User: The target is an HMA domain-containing protein from Mycoplasmatota.

Target sequence: MSTVYLRCKGIYPAGCVTAIEHVLYRQGITHFEYDVANKHAKVVFDENIVTVDQMLKKIREIGYDAEVAGLDEKDEW

Starting antibody Fv: VH: QVQLQQSGAELVKPGASVKLSCKASGYDIDESIIQWVKQRPGQGLEWIGEIIPALDLTNYNQKFKGKATLTVDTSSSTAYMQLSSLTSEDSAVYYCANVGPNGIYWGQGTTLTVSS VL: DVVMTQTPLSLPVSLGDQASISCRSSQSLEDSNGDTYLHWYLQKPGQSPKLLIYKVSNRFSGVPDRFSGSGSGTDFTLKISRVEAEDLGVYFCSQSLELPVTFGGGTKLEIK

The two are predicted to dock like this:
Amino acid sequence: MSTVYLRCKGIYPAGCVTAIEHVLYRQGITHFEYDVANKHAKVVFDENIVTVDQMLKKIREIGYDAEVAGLDEKDEW
Amino acid sequence: QVQLQQSGAELVKPGASVKLSCKASGYDIDESIIQWVKQRPGQGLEWIGEIIPALDLTNYNQKFKGKATLTVDTSSSTAYMQLSSLTSEDSAVYYCANVGPNGIYWGQGTTLTVSS
Amino acid sequence: DVVMTQTPLSLPVSLGDQASISCRSSQSLEDSNGDTYLHWYLQKPGQSPKLLIYKVSNRFSGVPDRFSGSGSGTDFTLKISRVEAEDLGVYFCSQSLELPVTFGGGTKLEIK
Repeated sequence: MSTVYLRCKGIYPAGCVTAIEHVLYRQGITHFEYDVANKHAKVVFDENIVTVDQMLKKIREIGYDAEVAGLDEKDEW
Repeated sequence: QVQLQQSGAELVKPGASVKLSCKASGYDIDESIIQWVKQRPGQGLEWIGEIIPALDLTNYNQKFKGKATLTVDTSSSTAYMQLSSLTSEDSAVYYCANVGPNGIYWGQGTTLTVSS
Repeated sequence: DVVMTQTPLSLPVSLGDQASISCRSSQSLEDSNGDTYLHWYLQKPGQSPKLLIYKVSNRFSGVPDRFSGSGSGTDFTLKISRVEAEDLGVYFCSQSLELPVTFGGGTKLEIK
């Protein structure tokens, strides 16, 4: 399991967090949590199911934009 | 080139429903967000809501819940807005707009007149 | 909802004049990255709105350099350095940070 932090960008970030949550759960992520204080989304995922590049590509394909705000090292299992 | 072609002017009676269309060309409608905006004569712009075709997901301004219904037919590259239980307050020009990474583009608008 | 307030409502000018339009938001339009989601549109008579300026100061493709935007936080300005006949119409500011998207009430730029 790995963790990535994403933040919305582009011209039109309104509704982006909600859209990202929907698209990422459809891609098979494990957990989504928005951190209001830091203005980024915490995403927990299995790298064998979805990659960060696939997440960003799909977010852009639906008309939003996002970027990596930070990465945790993947969990040792 | 991104283009949004909206359906023609409508003259309808109070209490009826109408379905306005917005046909996209020059890009894949699945790769955008389609928004709808109301403009009454001499008044500002009101955001009605949006549809994200790739997710089949809609977000509505609370003021328009129950009034407007947004749908999309991706095979025809056409977004739709149905307005129900029409009153004179619904008389306006209605715009669709494409929002994507390359900018924001508006259709030409559809004039709706609700008259007894 | 984020309230957008424009002044003036009507701005009569002579061709060649400088014009200045103010827009204020009820809350900050800045995100945590320092980006500010304030945009300007022009709606010419009989036309749909067209994007002029995005994210405060960036001119959209094809927009003449006589248009400039400035501001931060909640207070924003659109300037036209030399008004031409093609600039006449109604100017709207808009925010795209939070849903619902909201617009200013408009400023009509007209010949006096």

Reply: All structures here are predicted, and every binding outcome is computed from their interfaces rather than measured.

User: Numbering each chain sequentially, with H: and L: for the antibody and no prefix for the target, what do H:E31K and H:I33S do together?

Reply: This variant underperforms the start in silico. Originally, these CDR-H1 residues meet the target with H:E31 against E61 and H:I33 against G63 and Y64. After the changes, the antibody cannot be placed reliably, so there are no new contacts to compare. Neither change can be blamed alone, and the start remains the working design.

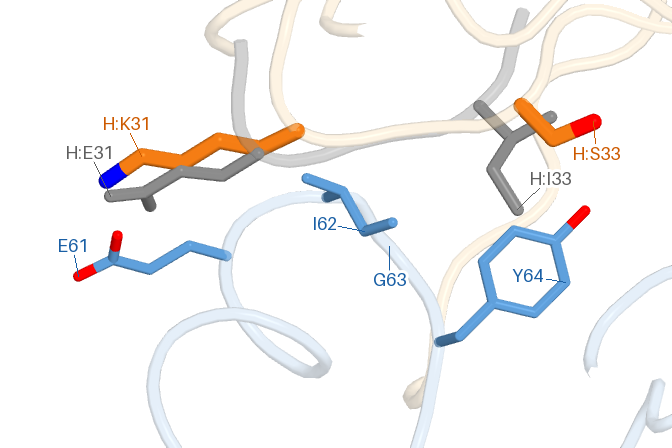
H:E31K and H:I33S near E61, I62, G63 and Y64, with old side chains gray, new ones orange and target residues blue. Throughout, dashed lines are the polar contacts of just the one model drawn; a bond that most other predictions lack is treated as absent in the text.

User: What about L:S96N in CDR-L3?

Reply: It outperforms the start in silico and becomes the working design. Like serine, asparagine hydrogen-bonds to the I11 backbone and rests against Y12, though a backbone bond with A14 disappears. Elsewhere, L:K55 gains a hydrogen bond to the G10 backbone, and Y12 trades its packing with H:Q35 and L:V101 for L:L99. The benefit may come from how this target loop settles against the antibody.

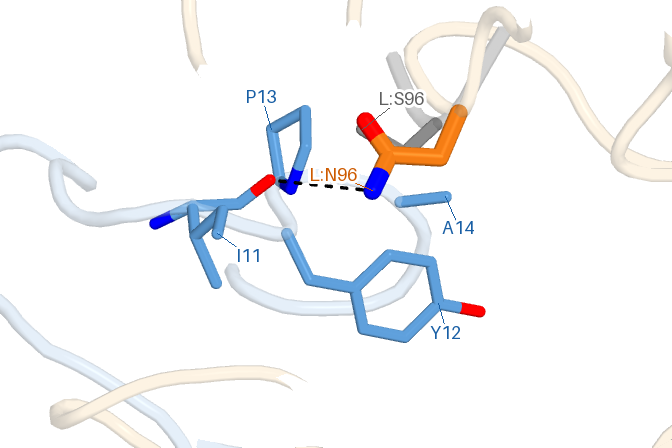
L:S96N with target residues I11, Y12, P13 and A14.

User: How does H:G103T in CDR-H3 fare?

Reply: In silico it outperforms the working design, so it is kept. Threonine only grazes I11, as glycine does. However, H:P101 gains a backbone hydrogen bond with I11 and contact with D65, and L:L51 reaches I11, while H:Q35 loses its bond to Y12. Replacing flexible glycine plausibly favors a loop shape that presents its neighbors better.

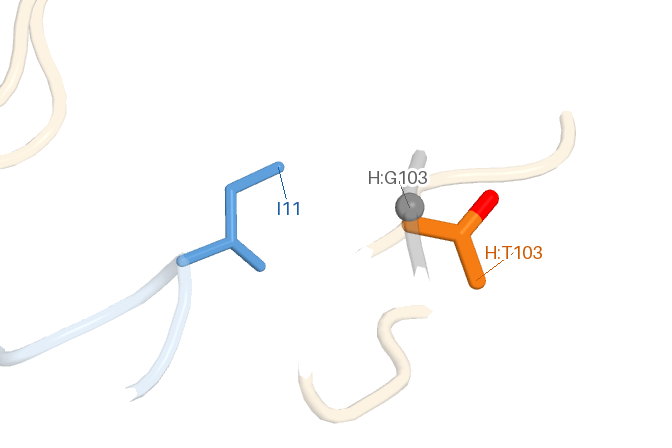
H:G103T with target residue I11.

User: And L:L99F in CDR-L3?

Reply: That change underperforms in silico and is dropped. Leucine lies against Y12 and A14, whereas phenylalanine meets A14 and G15. Contacts appear elsewhere, including H:Q35 with Y12, but L:L51 leaves I11 and L:K55 loses a hydrogen bond to the K9 backbone. The larger ring may shift the light chain's seating on this loop.

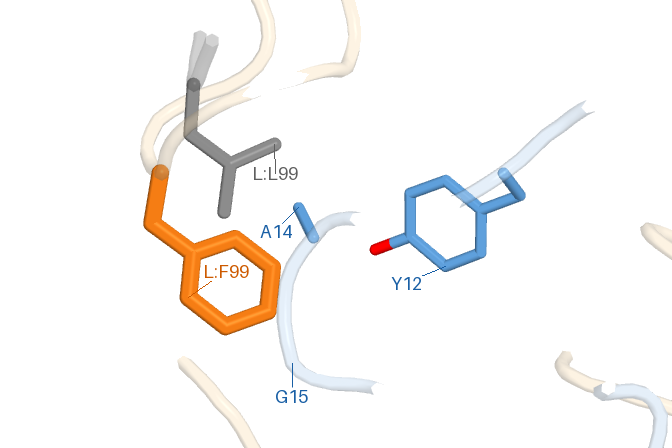
L:L99F beside target residues Y12, A14 and G15.

User: What happens with H:D30T in CDR-H1?

Reply: The variant underperforms in silico, so aspartate stays. It has no consistent target contact, and threonine only brushes E61 and I62. The same light-chain contacts with I11 and K9 vanish, but so does a potentially repulsive approach of H:E31 to E61. The local contacts do not explain the decline.

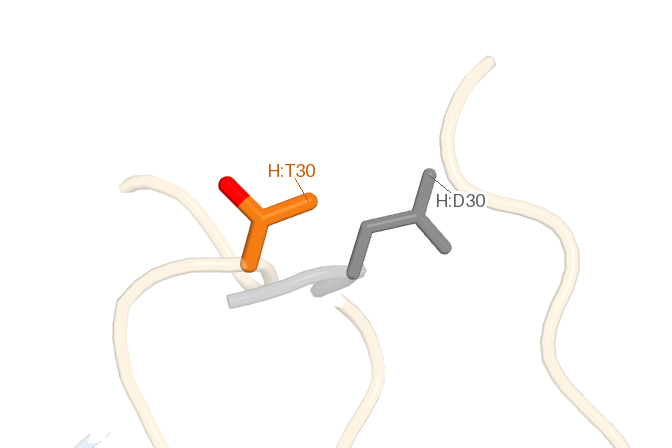
H:D30T, with no target residue close enough to draw.

User: What does H:I104Y do in CDR-H3?

Reply: It underperforms by a wide margin in silico and is discarded. Isoleucine makes nonpolar contact with I11, while the tyrosine variant has no dependable predicted placement. A bulky aromatic ring may not fit here, although no contacts are available to confirm that.

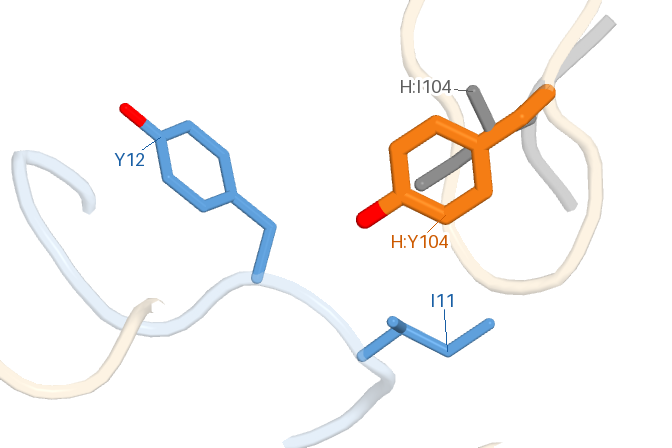
H:I104Y near target residues I11 and Y12.

User: How about H:L55I in CDR-H2?

Reply: It roughly matches the working design in silico, and leucine is retained. Both isomers sit against A19 and H22 on a target helix, suggesting that this patch accepts either branching pattern in a hydrophobic side chain.

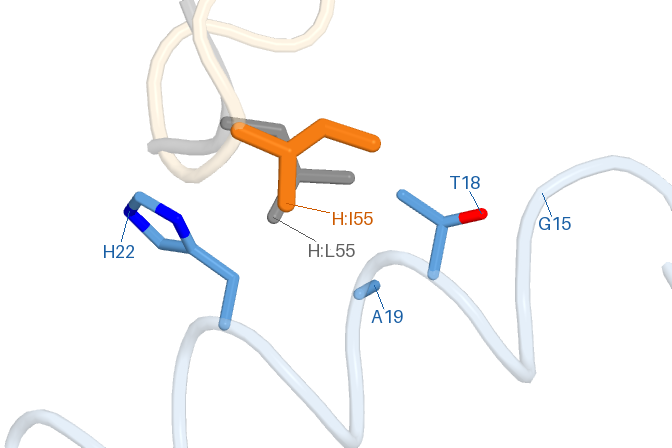
H:L55I with target residues G15, T18, A19 and H22.

User: And H:E50F, also in CDR-H2?

Reply: In silico, this one underperforms and is not kept. Glutamate both touches Y12 and hydrogen-bonds to it; phenylalanine preserves only the touch. H:Q35 and H:W47 form bonds to Y12 instead, while the L:L51 contact with I11 and the L:K55 bond to K9 are lost. A large nonpolar ring may be a poor neighbor for the tyrosine hydroxyl.

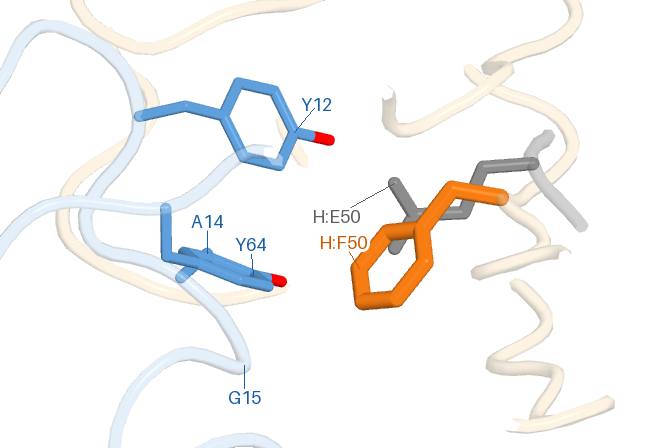
H:E50F with target residues Y12, A14, G15 and Y64.

User: What comes of H:I33R in CDR-H1?

Reply: Arginine outperforms isoleucine in silico and joins the working design. Isoleucine lies against Y12, G63 and Y64. Arginine still rests on G63 and Y64, and adds hydrogen bonds to Y64 and the backbones of Y12 and G63. Its long stem and donor-rich tip seem suited to a site offering both packing surface and backbone oxygens. H:L55 also gains contact with V23 and R26, while H:E50 releases Y12 and H:I104 leaves I11.

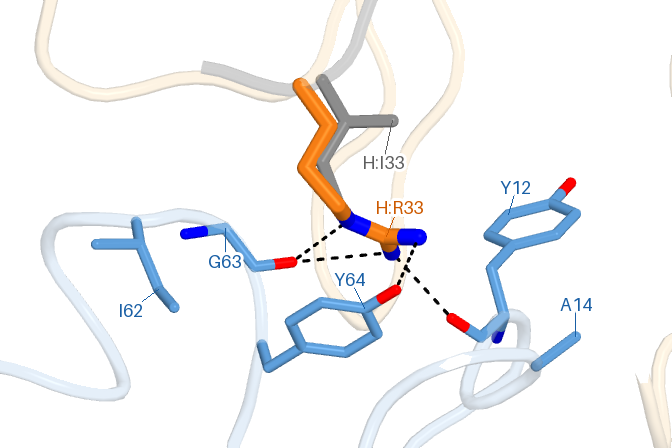
H:I33R among target residues Y12, A14, I62, G63 and Y64.

User: What about H:S32G in CDR-H1 together with L:S32T in CDR-L1?

Reply: The pair outperforms the working design in silico, and both are carried forward. On the heavy chain, serine only skims E61 and I62, whereas glycine forms a backbone-to-backbone hydrogen bond with E61. On the light chain, threonine keeps the K39 contact, touches N38 and bonds to its backbone. H:I52 also reaches I62 as H:L55 leaves A19. Either change, or both, could account for the gain.

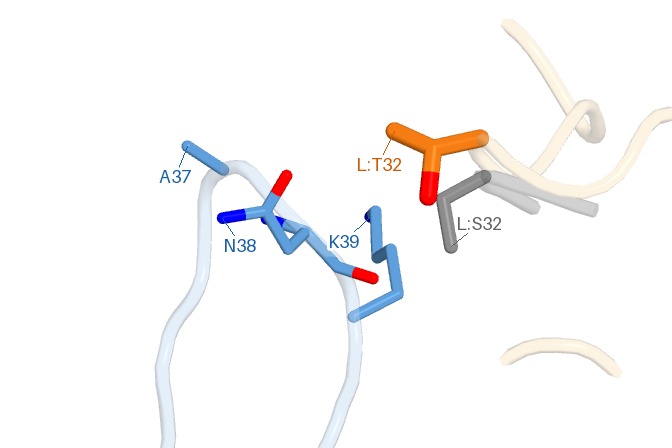
L:S32T beside target residues A37, N38 and K39.

User: How does L:N96W in CDR-L3 compare?

Reply: It comes out about level in silico, so asparagine stays. Tryptophan keeps the Y12 contact and the main-chain bond with A14, but lacks asparagine's P13 contact and side-chain bond to the A14 backbone. The amide therefore seems dispensable at this stage, perhaps because the ring's broad surface compensates.

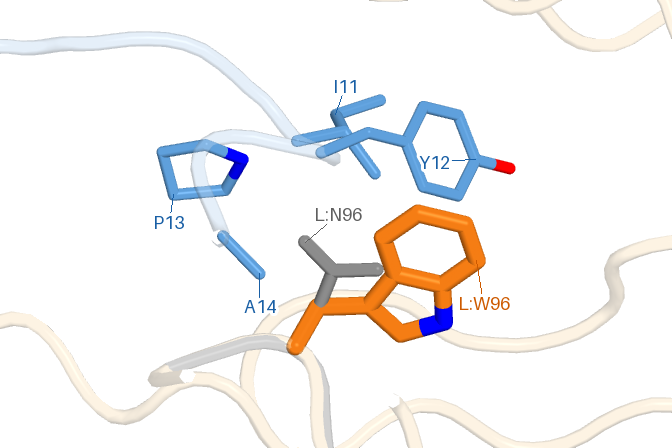
L:N96W with target residues I11, Y12, P13 and A14.

User: And H:L57Y in CDR-H2 combined with H:I104V in CDR-H3?

Reply: Together they make little difference in silico, and neither is adopted. Tyrosine retains leucine's contact with H22 and extends to A19, while valine sits against Y12 as isoleucine now does. L:T32 loses its hold on N38. Both changes may be tolerated, or their effects may cancel.

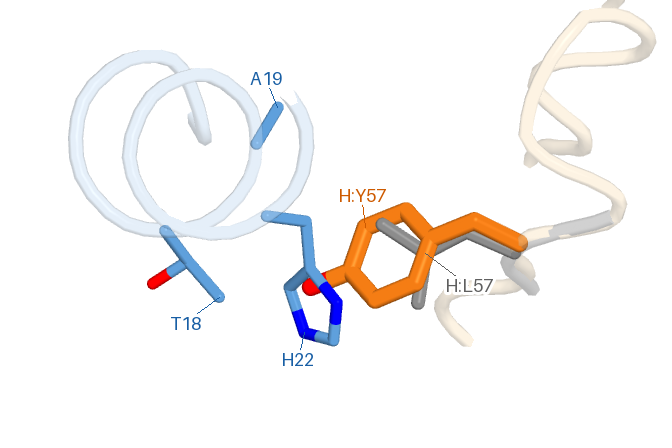
H:L57Y beside target residues T18, A19 and H22.

User: What does H:T103S do in CDR-H3?

Reply: Serine performs on a par with threonine in silico, leaving the working design unchanged. Each has only glancing contact with Y12, and L:T32 again lets go of N38. Threonine's methyl group appears unnecessary, which fits the idea that the earlier gain comes from replacing glycine.

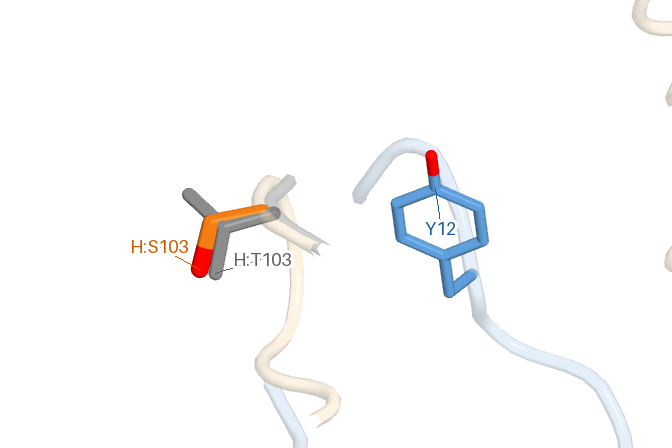
H:T103S with target residue Y12.

User: What happens with H:R33I, restoring the starting residue in CDR-H1?

Reply: It heavily underperforms in silico, so arginine remains. Isoleucine contacts Y12, G63 and Y64, but its side chain cannot supply arginine's hydrogen bonds to them. H:I52 also leaves I62 and H:L55 leaves R26, although H:E50 regains Y12 and H:A54 meets I62. This supports the inference that arginine's polar network helps seat the heavy chain.

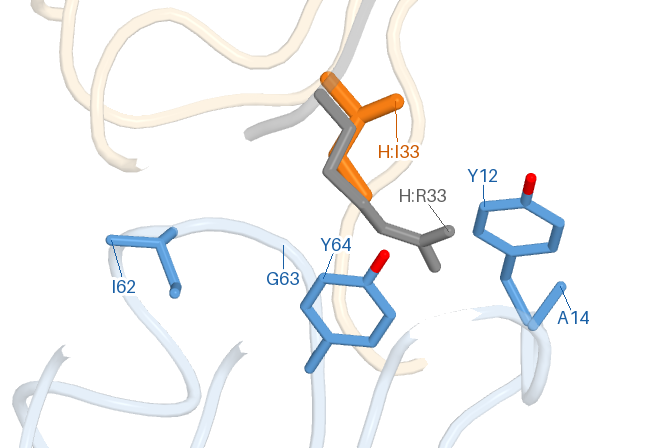
H:R33I among target residues Y12, A14, I62, G63 and Y64.

User: How about L:L97I in CDR-L3?

Reply: The result in silico is essentially a tie, and leucine stays. Either residue scarcely reaches A14, so the position seems peripheral. Elsewhere, L:Y41 gains a hydrogen bond to Y12, while L:T32 loses its packing with N38 and L:N96 its main-chain bond with A14.

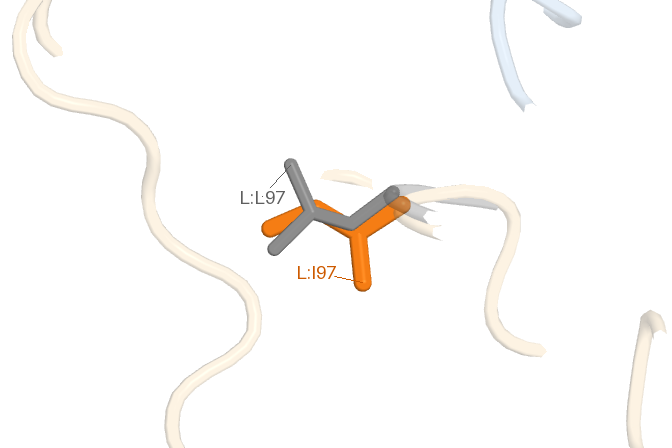
L:L97I, with no target residue near enough to show.

User: And H:G32D in CDR-H1?

Reply: It runs about even with the working design in silico and is not adopted. Aspartate preserves glycine's backbone bond with E61 and adds contact with G63, while L:T32 disengages from N38. The E61 bond uses main-chain atoms and evidently does not require glycine.

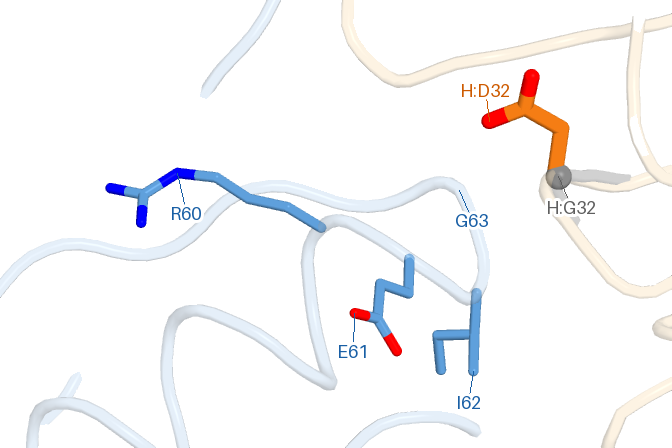
H:G32D near target residues R60, E61, I62 and G63.

User: Which design is best overall?

Reply: The working design carrying H:S32G, H:I33R, H:G103T, L:S32T and L:S96N. It far outperforms the start in silico, and its interface is predicted with confidence.

Final sequence: VH: QVQLQQSGAELVKPGASVKLSCKASGYDIDEGRIQWVKQRPGQGLEWIGEIIPALDLTNYNQKFKGKATLTVDTSSSTAYMQLSSLTSEDSAVYYCANVGPNTIYWGQGTTLTVSS VL: DVVMTQTPLSLPVSLGDQASISCRSSQSLEDTNGDTYLHWYLQKPGQSPKLLIYKVSNRFSGVPDRFSGSGSGTDFTLKISRVEAEDLGVYFCSQNLELPVTFGGGTKLEIK

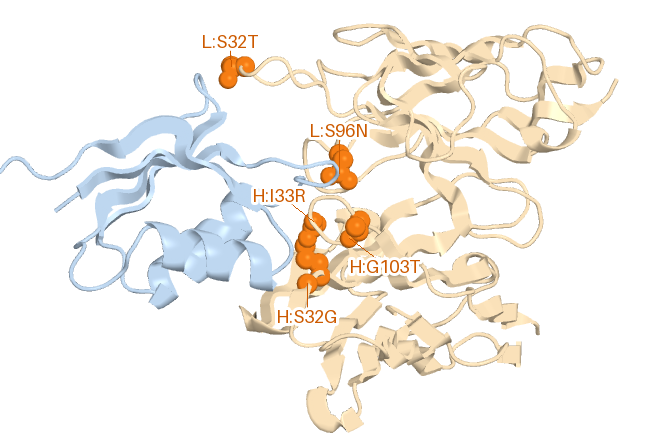
The whole final complex, with the target pale blue, the antibody pale orange and side chains that differ from the start as orange spheres.

User: What does this target want from a binder?

Reply: The predictions favor surrounding the target loop from G10 to G15, pairing with its backbone and covering its side chains. H:P101, H:N102, L:H39, L:K55 and L:N96 supply hydrogen bonds to that backbone. H:V99 and H:I104 cover Y12, L:Y54 meets I11, L:Y37 meets P13, and L:L99 lies against A14 and G15.

The clearest preference is for H:R33, whose long, hydrogen-bonding side chain bridges Y12 to G63 and Y64. Beside it, the H:32 backbone pairs with E61 using either glycine or aspartate. The target helices take hydrophobic contacts from H:I52, H:L55 and H:L57 across H22, V23, R26 and I62.

Modelled binding also favors a small hydroxyl-bearing residue over glycine at H:103, and asparagine over serine at L:96, where tryptophan does about as well as asparagine. L:T32 reaches N38 and K39, though several variants lose the N38 contact with no clear predicted cost.

The predictions argue against returning H:33 to isoleucine, against H:D30T, and against combining H:E31K with H:I33S. They also disfavor the aromatic replacements tried at H:50, L:99 and especially H:104, all close to the loop carrying I11 and Y12.